# Recognition of a DUF2493 domain by an antibody Fv

An arginine on a loop of the target lies where the two chains of the starting antibody meet, with nonpolar side chains against it and light-chain backbone hydrogen-bonded to it. Around it, the site offers a tryptophan, further arginines and a partly hydrophobic stretch of helix. The target is a DUF2493 domain-containing protein from Planctomycetota, and the binder is an antibody Fv of 234 residues.

Target sequence: MKTIIAGSRSIARISSRRWDYDQLATILNTAIAESGFKTTEVISGGAGGPDRAGEQWAARNGVPITVIKPDWKLGRGAGLIRNRELAAVGEALIALHDGESTGTQDMIDHMKAAGRPVHVVVLTA

Starting design: VH: QVQLVQSGAEVKKPGASVKVSCKGSGYTFNEFFMHWVRQAPGQRLEWIGEIFVAEGITKYNQKFKGRVTLTVDISASTAYMELSSLRSEDTAVYYCARMDVDGPAMLALDIWGQGTLVTVSS VL: DVVMTQSPLSLPVTPGEPASISCRSSQSLLSSFGYTRLNWYLQKPGQSPQLLIYGVSNRDSGVPDRFSGSGSGTDFTLKISRVEAEDVGVYYCMQSLQLPLTFGQGTKVEIK

All structures and binding effects described here are computed, and none has been tested by experiment. Numbering runs sequentially along each chain and follows no antibody convention. Binder residues are marked heavy or light, and all other numbered residues belong to the target. Each trial modifies the working design, meaning the best so far, and is judged against it.

At the outset, heavy Phe33, Phe52, Glu55, Ile57 and Val101 gather around Trp72, while both chains meet the loop arginine, Arg76. Heavy Glu31 and heavy Asp102 pair with Arg13 and Arg9, respectively, and light Phe33 rests on the helix bearing Leu80, Ile81 and Arg84.

## Trial 1. Heavy F33Y/light L99E

The heavy F33Y/light L99E variant is predicted to be a weaker binder than the working design. In CDR-H1, heavy Phe33 lies against Trp72, Gly75 and Arg76; tyrosine instead hydrogen-bonds to the Gly75 backbone. In CDR-L3, light Leu99 trades its packing against Arg76 for a glutamate salt bridge. Heavy Glu50 also pairs with Arg76, while heavy Lys59 releases the Lys73 backbone. The polar gains may not repay the lost packing, but neither substitution can be blamed alone.

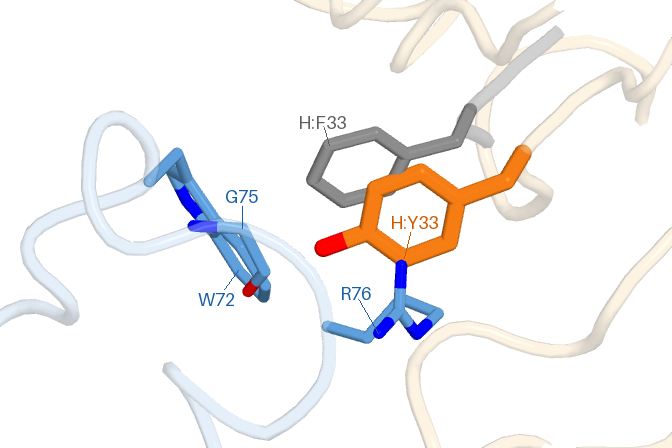
Heavy F33Y beside Trp72, Gly75 and Arg76, with the old side chain in gray, the new one in orange and target residues in blue. Here and below, any dashes link polar atoms that lie close in one sampled model; the text follows the consensus of the predictions, so the two can differ.

## Trial 2. Heavy E55V

The heavy E55V variant shows reduced binding in the model. Heavy Glu55, in CDR-H2, rests against Trp72. Valine might seem a natural partner for an indole ring, but it is shorter, branched and uncharged. The variant has no reliably modeled position on the target, so contacts cannot explain the loss.

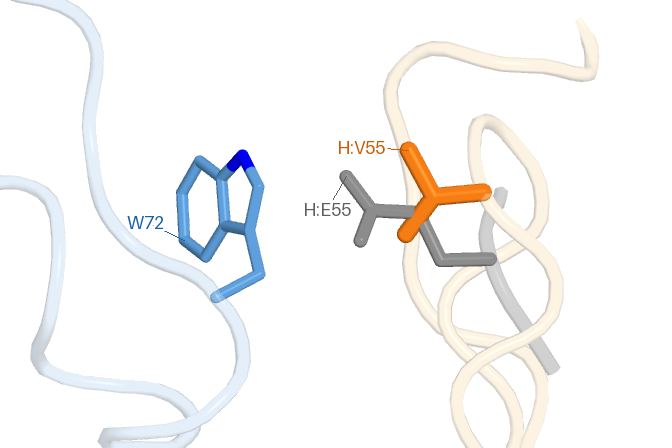
Heavy E55V beside Trp72 of the target.

## Trial 3. Heavy K59D

With heavy K59D, predicted affinity worsens. The long lysine in CDR-H2 donates a hydrogen bond to the Lys73 backbone, which aspartate cannot do, and the new residue finds no stable partner. Farther away, heavy Asp102 loses its packing and salt bridge with Arg9 and bonds to Ser101. Gains around Arg76, including a salt bridge from heavy Glu50, apparently fail to compensate.

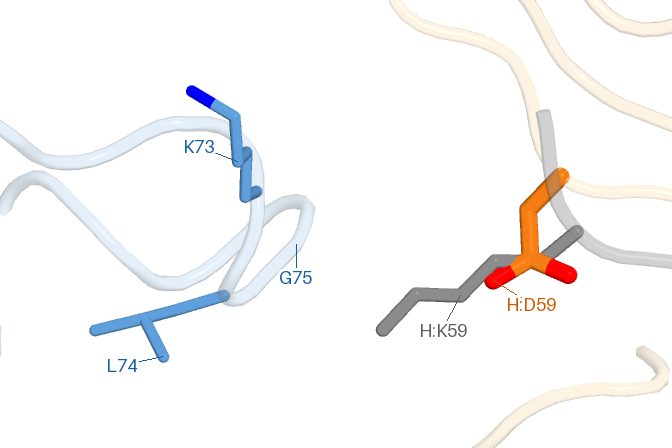
Heavy K59D with target residues Lys73, Leu74 and Gly75.

## Trial 4. Light S96R

Light S96R is a large computed regression from the working design. Light Ser96, in CDR-L3, hydrogen-bonds to Arg76 through its backbone. Such a bond could in principle survive substitution, but arginine brings bulk and positive charge close to a positive partner. Crowding or repulsion is plausible, although the modeled complex is too uncertain to show either.

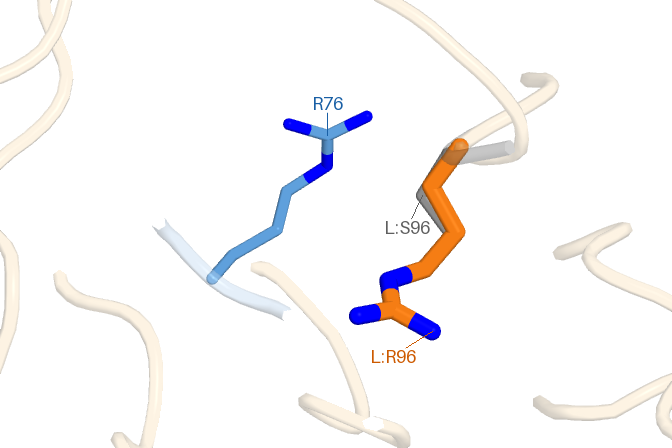
Light S96R, laid onto the earlier design's pose, beside Arg76.

## Trial 5. Heavy T28D

The heavy T28D variant is predicted to be a stronger binder than the working design. Heavy Thr28, in CDR-H1, only grazes Arg13. Aspartate settles against Arg13 and Ile14 and hydrogen-bonds to the Ile14 backbone. Heavy Phe32 also meets Arg13, while heavy Glu55 eases away from Trp72. A short carboxylate probably suits this loop because it can accept a backbone hydrogen bond in positively charged surroundings. The substitution is carried forward.

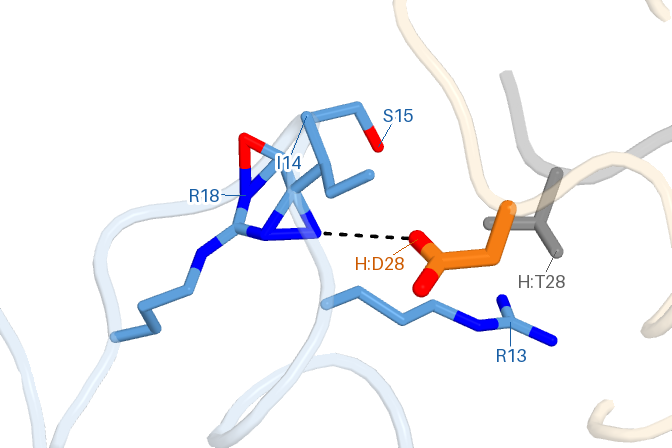
Heavy T28D with target residues Arg13, Ile14, Ser15 and Arg18.

## Trial 6. Heavy Y27T

The heavy Y27T variant shows essentially unchanged predicted binding. This CDR-H1 position is peripheral: tyrosine brushes Ile14, and threonine brushes Ser15. Elsewhere, Arg13 loses contacts with CDR-H1 and comes near the like-charged heavy Arg98, while CDR-H3 gains hydrogen bonds to Ser101 and Thr102. These shifts may offset one another, and the working design keeps its tyrosine.

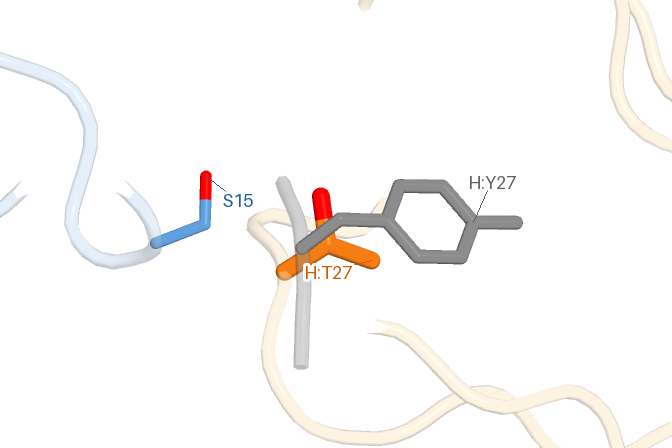
Heavy Y27T beside Ser15 of the target.

## Trial 7. Light F33Y

With light F33Y, computed affinity falls. Light Phe33, in CDR-L1, lies against Leu80, Ile81 and Arg84, and tyrosine keeps the same partners. The contacts therefore do not explain the result, although placing a hydroxyl on a largely nonpolar patch could carry a desolvation cost.

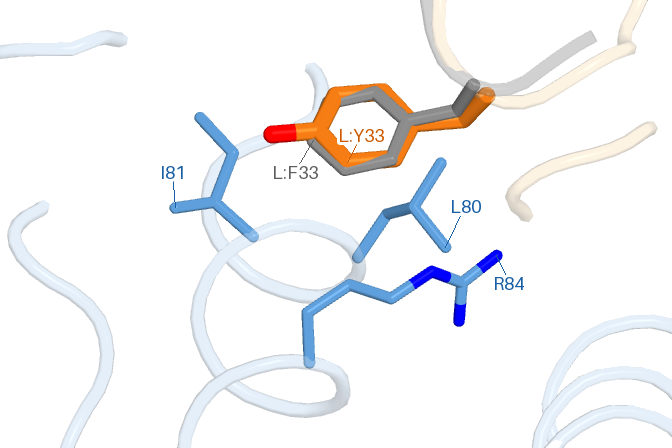
Light F33Y with target residues Leu80, Ile81 and Arg84.

## Trial 8. Heavy E31W

Heavy E31W is a predicted step back from the working design. Heavy Glu31, in CDR-H1, now forms salt bridges with Arg9 and Arg13, whereas tryptophan only rests against Arg9. Arg13 also loses its packing with heavy Phe32 and its salt bridge with heavy Asp100. An indole can stack against arginine, but here that seems a poor exchange for charge complementarity.

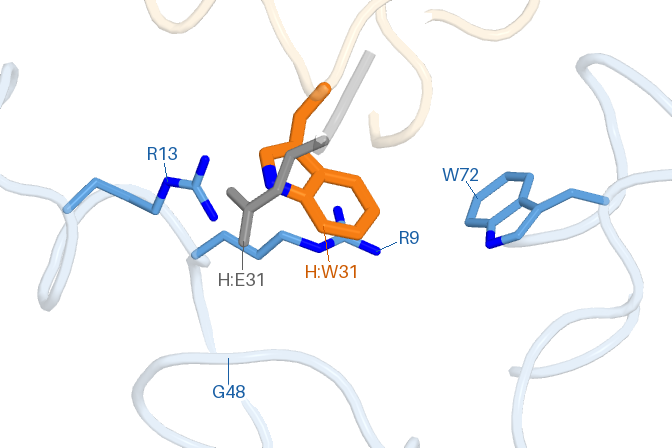
Heavy E31W with target residues Arg9, Arg13, Gly48 and Trp72.

## Trial 9. Heavy F32Y

The heavy F32Y variant is expected to bind more weakly than the working design. Phenylalanine at this CDR-H1 position lies against Arg13, which tyrosine scarcely contacts. Heavy Asp28 gains a salt bridge to Arg13 but stops packing against Ile14. The added hydroxyl appears to disturb the fit between the loops more than the new ion pair helps it.

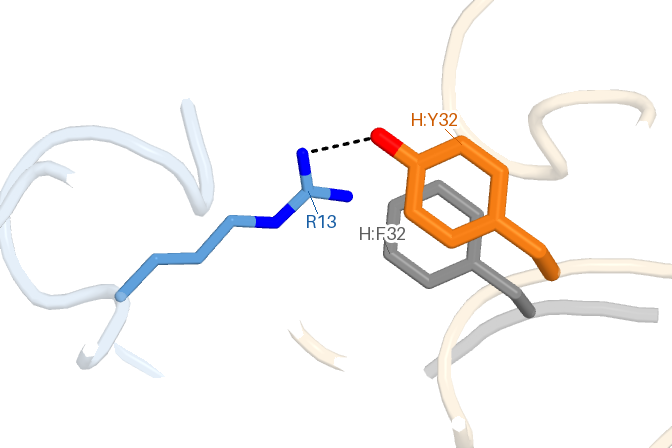
Heavy F32Y beside Arg13 of the target.

## Trial 10. Heavy E55V

The heavy E55V variant, now in a design carrying heavy Asp28, shows greatly reduced predicted binding. The glutamate has only marginal contact with Trp72 at this stage, yet valine again leaves the complex without a dependable arrangement. Direct contacts do not account for so large an effect. Glutamate may instead support the shape of CDR-H2 or the charge balance at a basic site.

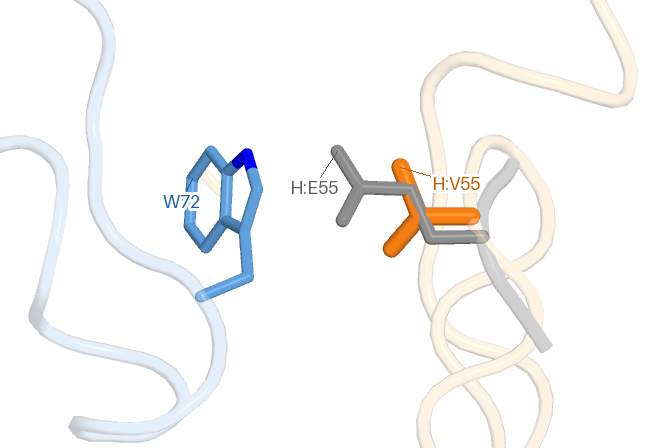
Heavy E55V with target residue Trp72.

## Trial 11. Heavy F52S/light R37N

With heavy F52S/light R37N, modeled affinity drops sharply. Heavy Phe52, in CDR-H2, sets its ring against Trp72, which serine hardly reaches. Light Arg37, in CDR-L1, skims Leu80, and asparagine makes no lasting contact. Arg9 also loses its salt bridge with heavy Glu31 and its packing with heavy Asp102. Removal of the aromatic surface is a plausible cause, but the paired substitutions leave that unproven.

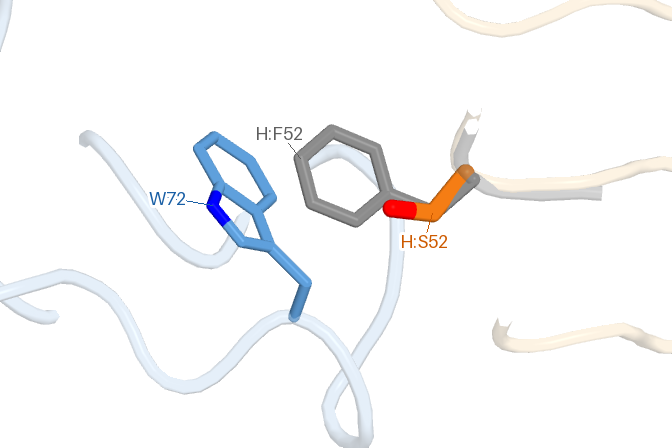
Heavy F52S beside Trp72 of the target.

## Trial 12. Heavy L107F

Heavy L107F is a large predicted improvement on the working design. Leucine at this CDR-H3 position packs only against Arg76, while phenylalanine extends across Arg76, Gly77 and Leu80. The broad, flat ring probably fills the space beside the glycine more completely.

The rest of the loop adjusts as well. Heavy Asp102 gains hydrogen bonds to Ser101 and the backbone of target Gly103, and the heavy Gly103 backbone bonds to Thr102, although heavy Pro104 and heavy Phe33 give up some packing. The substitution joins the working design.

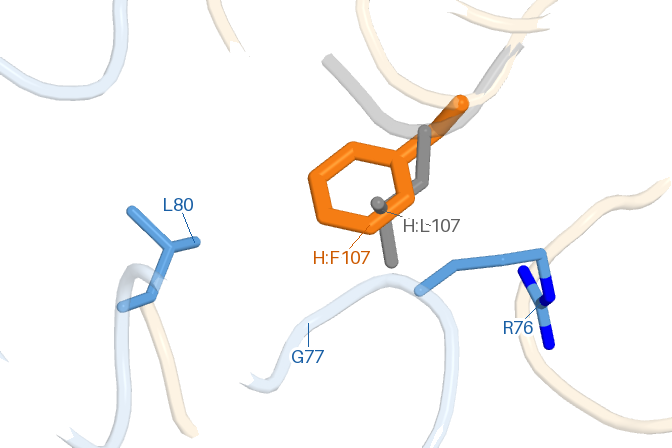
Heavy L107F with target residues Arg76, Gly77 and Leu80.

## Trial 13. Heavy P104R

The heavy P104R variant is modeled as a weaker binder than the working design. Heavy Pro104, in CDR-H3, rests on Glu100. Arginine preserves that contact and adds a salt bridge to it, along with a hydrogen bond from its own backbone to Thr102. However, heavy Val101 and heavy Asp102 lose contacts with Arg9, even as heavy Glu31 gains some. Proline's constraint on the loop may be worth more than the added ion pair.

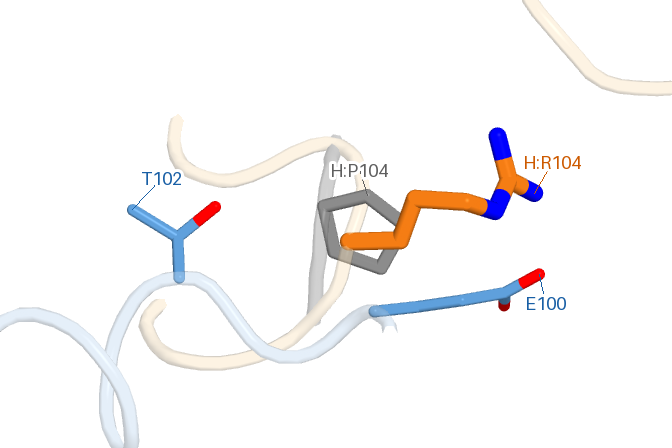
Heavy P104R with target residues Glu100 and Thr102.

## Trial 14. Heavy V101T/light Y35H

The heavy V101T/light Y35H variant shows improved predicted binding. In CDR-H3, heavy Val101 touches Arg9 and Trp72; threonine, similar in shape but more polar, retains only Trp72. In CDR-L1, light Tyr35 lies against Leu80 and Thr102, whereas the smaller histidine just grazes Thr102. Heavy Glu55 returns to Trp72. With direct contact shrinking at both substituted positions, the gain has no clear structural explanation and cannot be assigned to either. Both are carried forward.

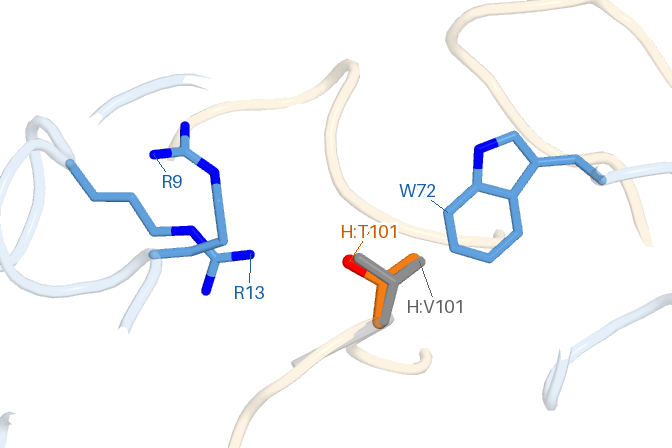
Heavy V101T with target residues Arg9, Arg13 and Trp72.

## Trial 15. Heavy E55D/T101K

With heavy E55D/T101K, predicted affinity worsens greatly. Shortening heavy Glu55 to aspartate nearly removes its contact with Trp72. Lysine in place of heavy Thr101 keeps Trp72 and reaches Arg9, but sets positive charge against positive charge. Heavy Asp28 also releases Ile14, and heavy Glu31 loses its salt bridge to Arg13. Repulsion and lost reach may both contribute.

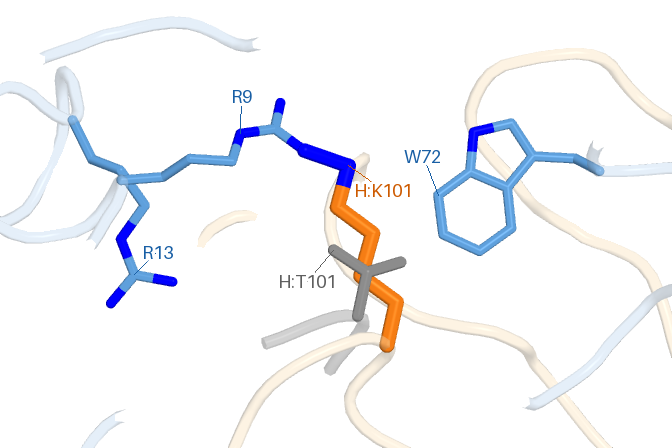
Heavy T101K with target residues Arg9, Arg13 and Trp72.

## Trial 16. Heavy F52I/D102M

Heavy F52I/D102M is a large computed regression from the working design. Isoleucine in place of heavy Phe52 still touches Trp72, though without an aromatic face. Heavy Asp102 hydrogen-bonds to Ser101 and the backbones of Arg9 and target Gly103. Methionine leaves Arg9, lies against target Gly79, Leu80 and Gly103, and hydrogen-bonds only through its backbone. The links from heavy Glu50 to Arg76 and heavy Lys59 to Lys73 also weaken. New contacts apparently cannot replace the specific ones lost, though each substitution's share is unknown.

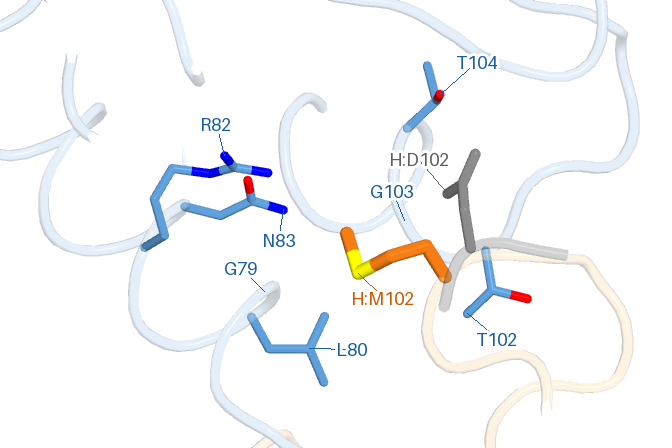
Heavy D102M with target residues Gly79, Leu80, Arg82, Asn83, Thr102, Gly103 and Thr104.

## Trial 17. Heavy E50V

The heavy E50V variant is predicted to be a far weaker binder than the working design. Heavy Glu50, in CDR-H2, lies against Arg76 and forms a salt bridge with it. Valine yields no trustworthy model of the complex. A reasonable inference is that an arginine so closely surrounded by the antibody needs a countercharge, which valine cannot supply.

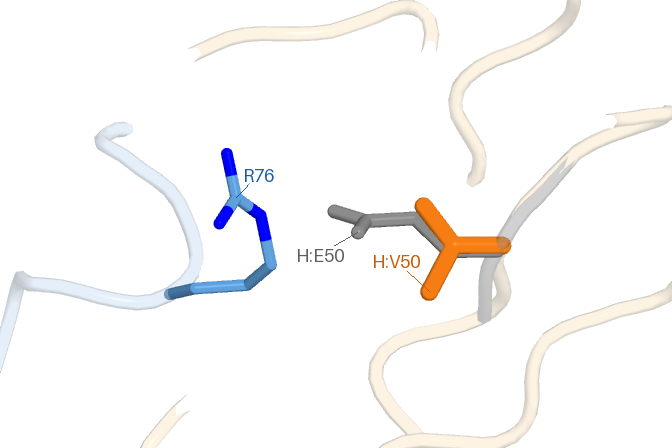
Heavy E50V, laid onto the earlier design's pose, beside Arg76.

## The final design

The best design overall comes from trial 14 and carries heavy T28D/V101T/L107F with light Y35H. It is predicted to bind far better than the starting design, and its interface is modeled with confidence.

Final design: VH: QVQLVQSGAEVKKPGASVKVSCKGSGYDFNEFFMHWVRQAPGQRLEWIGEIFVAEGITKYNQKFKGRVTLTVDISASTAYMELSSLRSEDTAVYYCARMDTDGPAMFALDIWGQGTLVTVSS VL: DVVMTQSPLSLPVTPGEPASISCRSSQSLLSSFGHTRLNWYLQKPGQSPQLLIYGVSNRDSGVPDRFSGSGSGTDFTLKISRVEAEDVGVYYCMQSLQLPLTFGQGTKVEIK

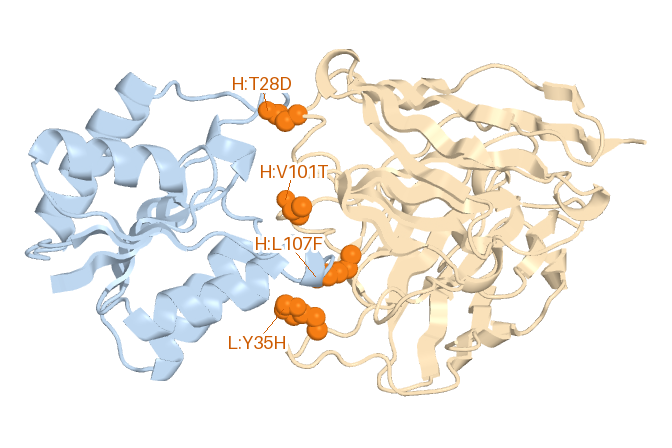
The whole final complex, with the target in pale blue, the binder in pale orange and side chains that differ from the start as orange spheres.

## What this target wants from a binder

Around Arg76, the predictions favor close packing together with a countercharge: phenylalanine at heavy 107, glutamate at heavy 50 and a small serine at light 96, whose backbone supplies a hydrogen bond. Around Trp72 and Lys73, they favor glutamate at heavy 55 and lysine at heavy 59. Heavy Phe33 and heavy Phe52 also appear worth keeping, and heavy Thr101 with light His35 worth adopting, though that evidence comes from paired substitutions.

Near Arg9 and Arg13, the favored side chains are aspartate at heavy 28, glutamate at heavy 31 and phenylalanine at heavy 32. In the final model, heavy Asp102 ties Arg9 to the segment around Ser101, and proline is preferred to arginine at heavy 104. The Leu80 helix prefers phenylalanine to tyrosine at light 33.

The predictions disfavor adding positive charge beside the target's arginines, stripping acids from the interface and adding hydroxyls to its phenylalanines. A new salt bridge is no assurance of better predicted binding when it comes at the cost of existing packing or backbone hydrogen bonds.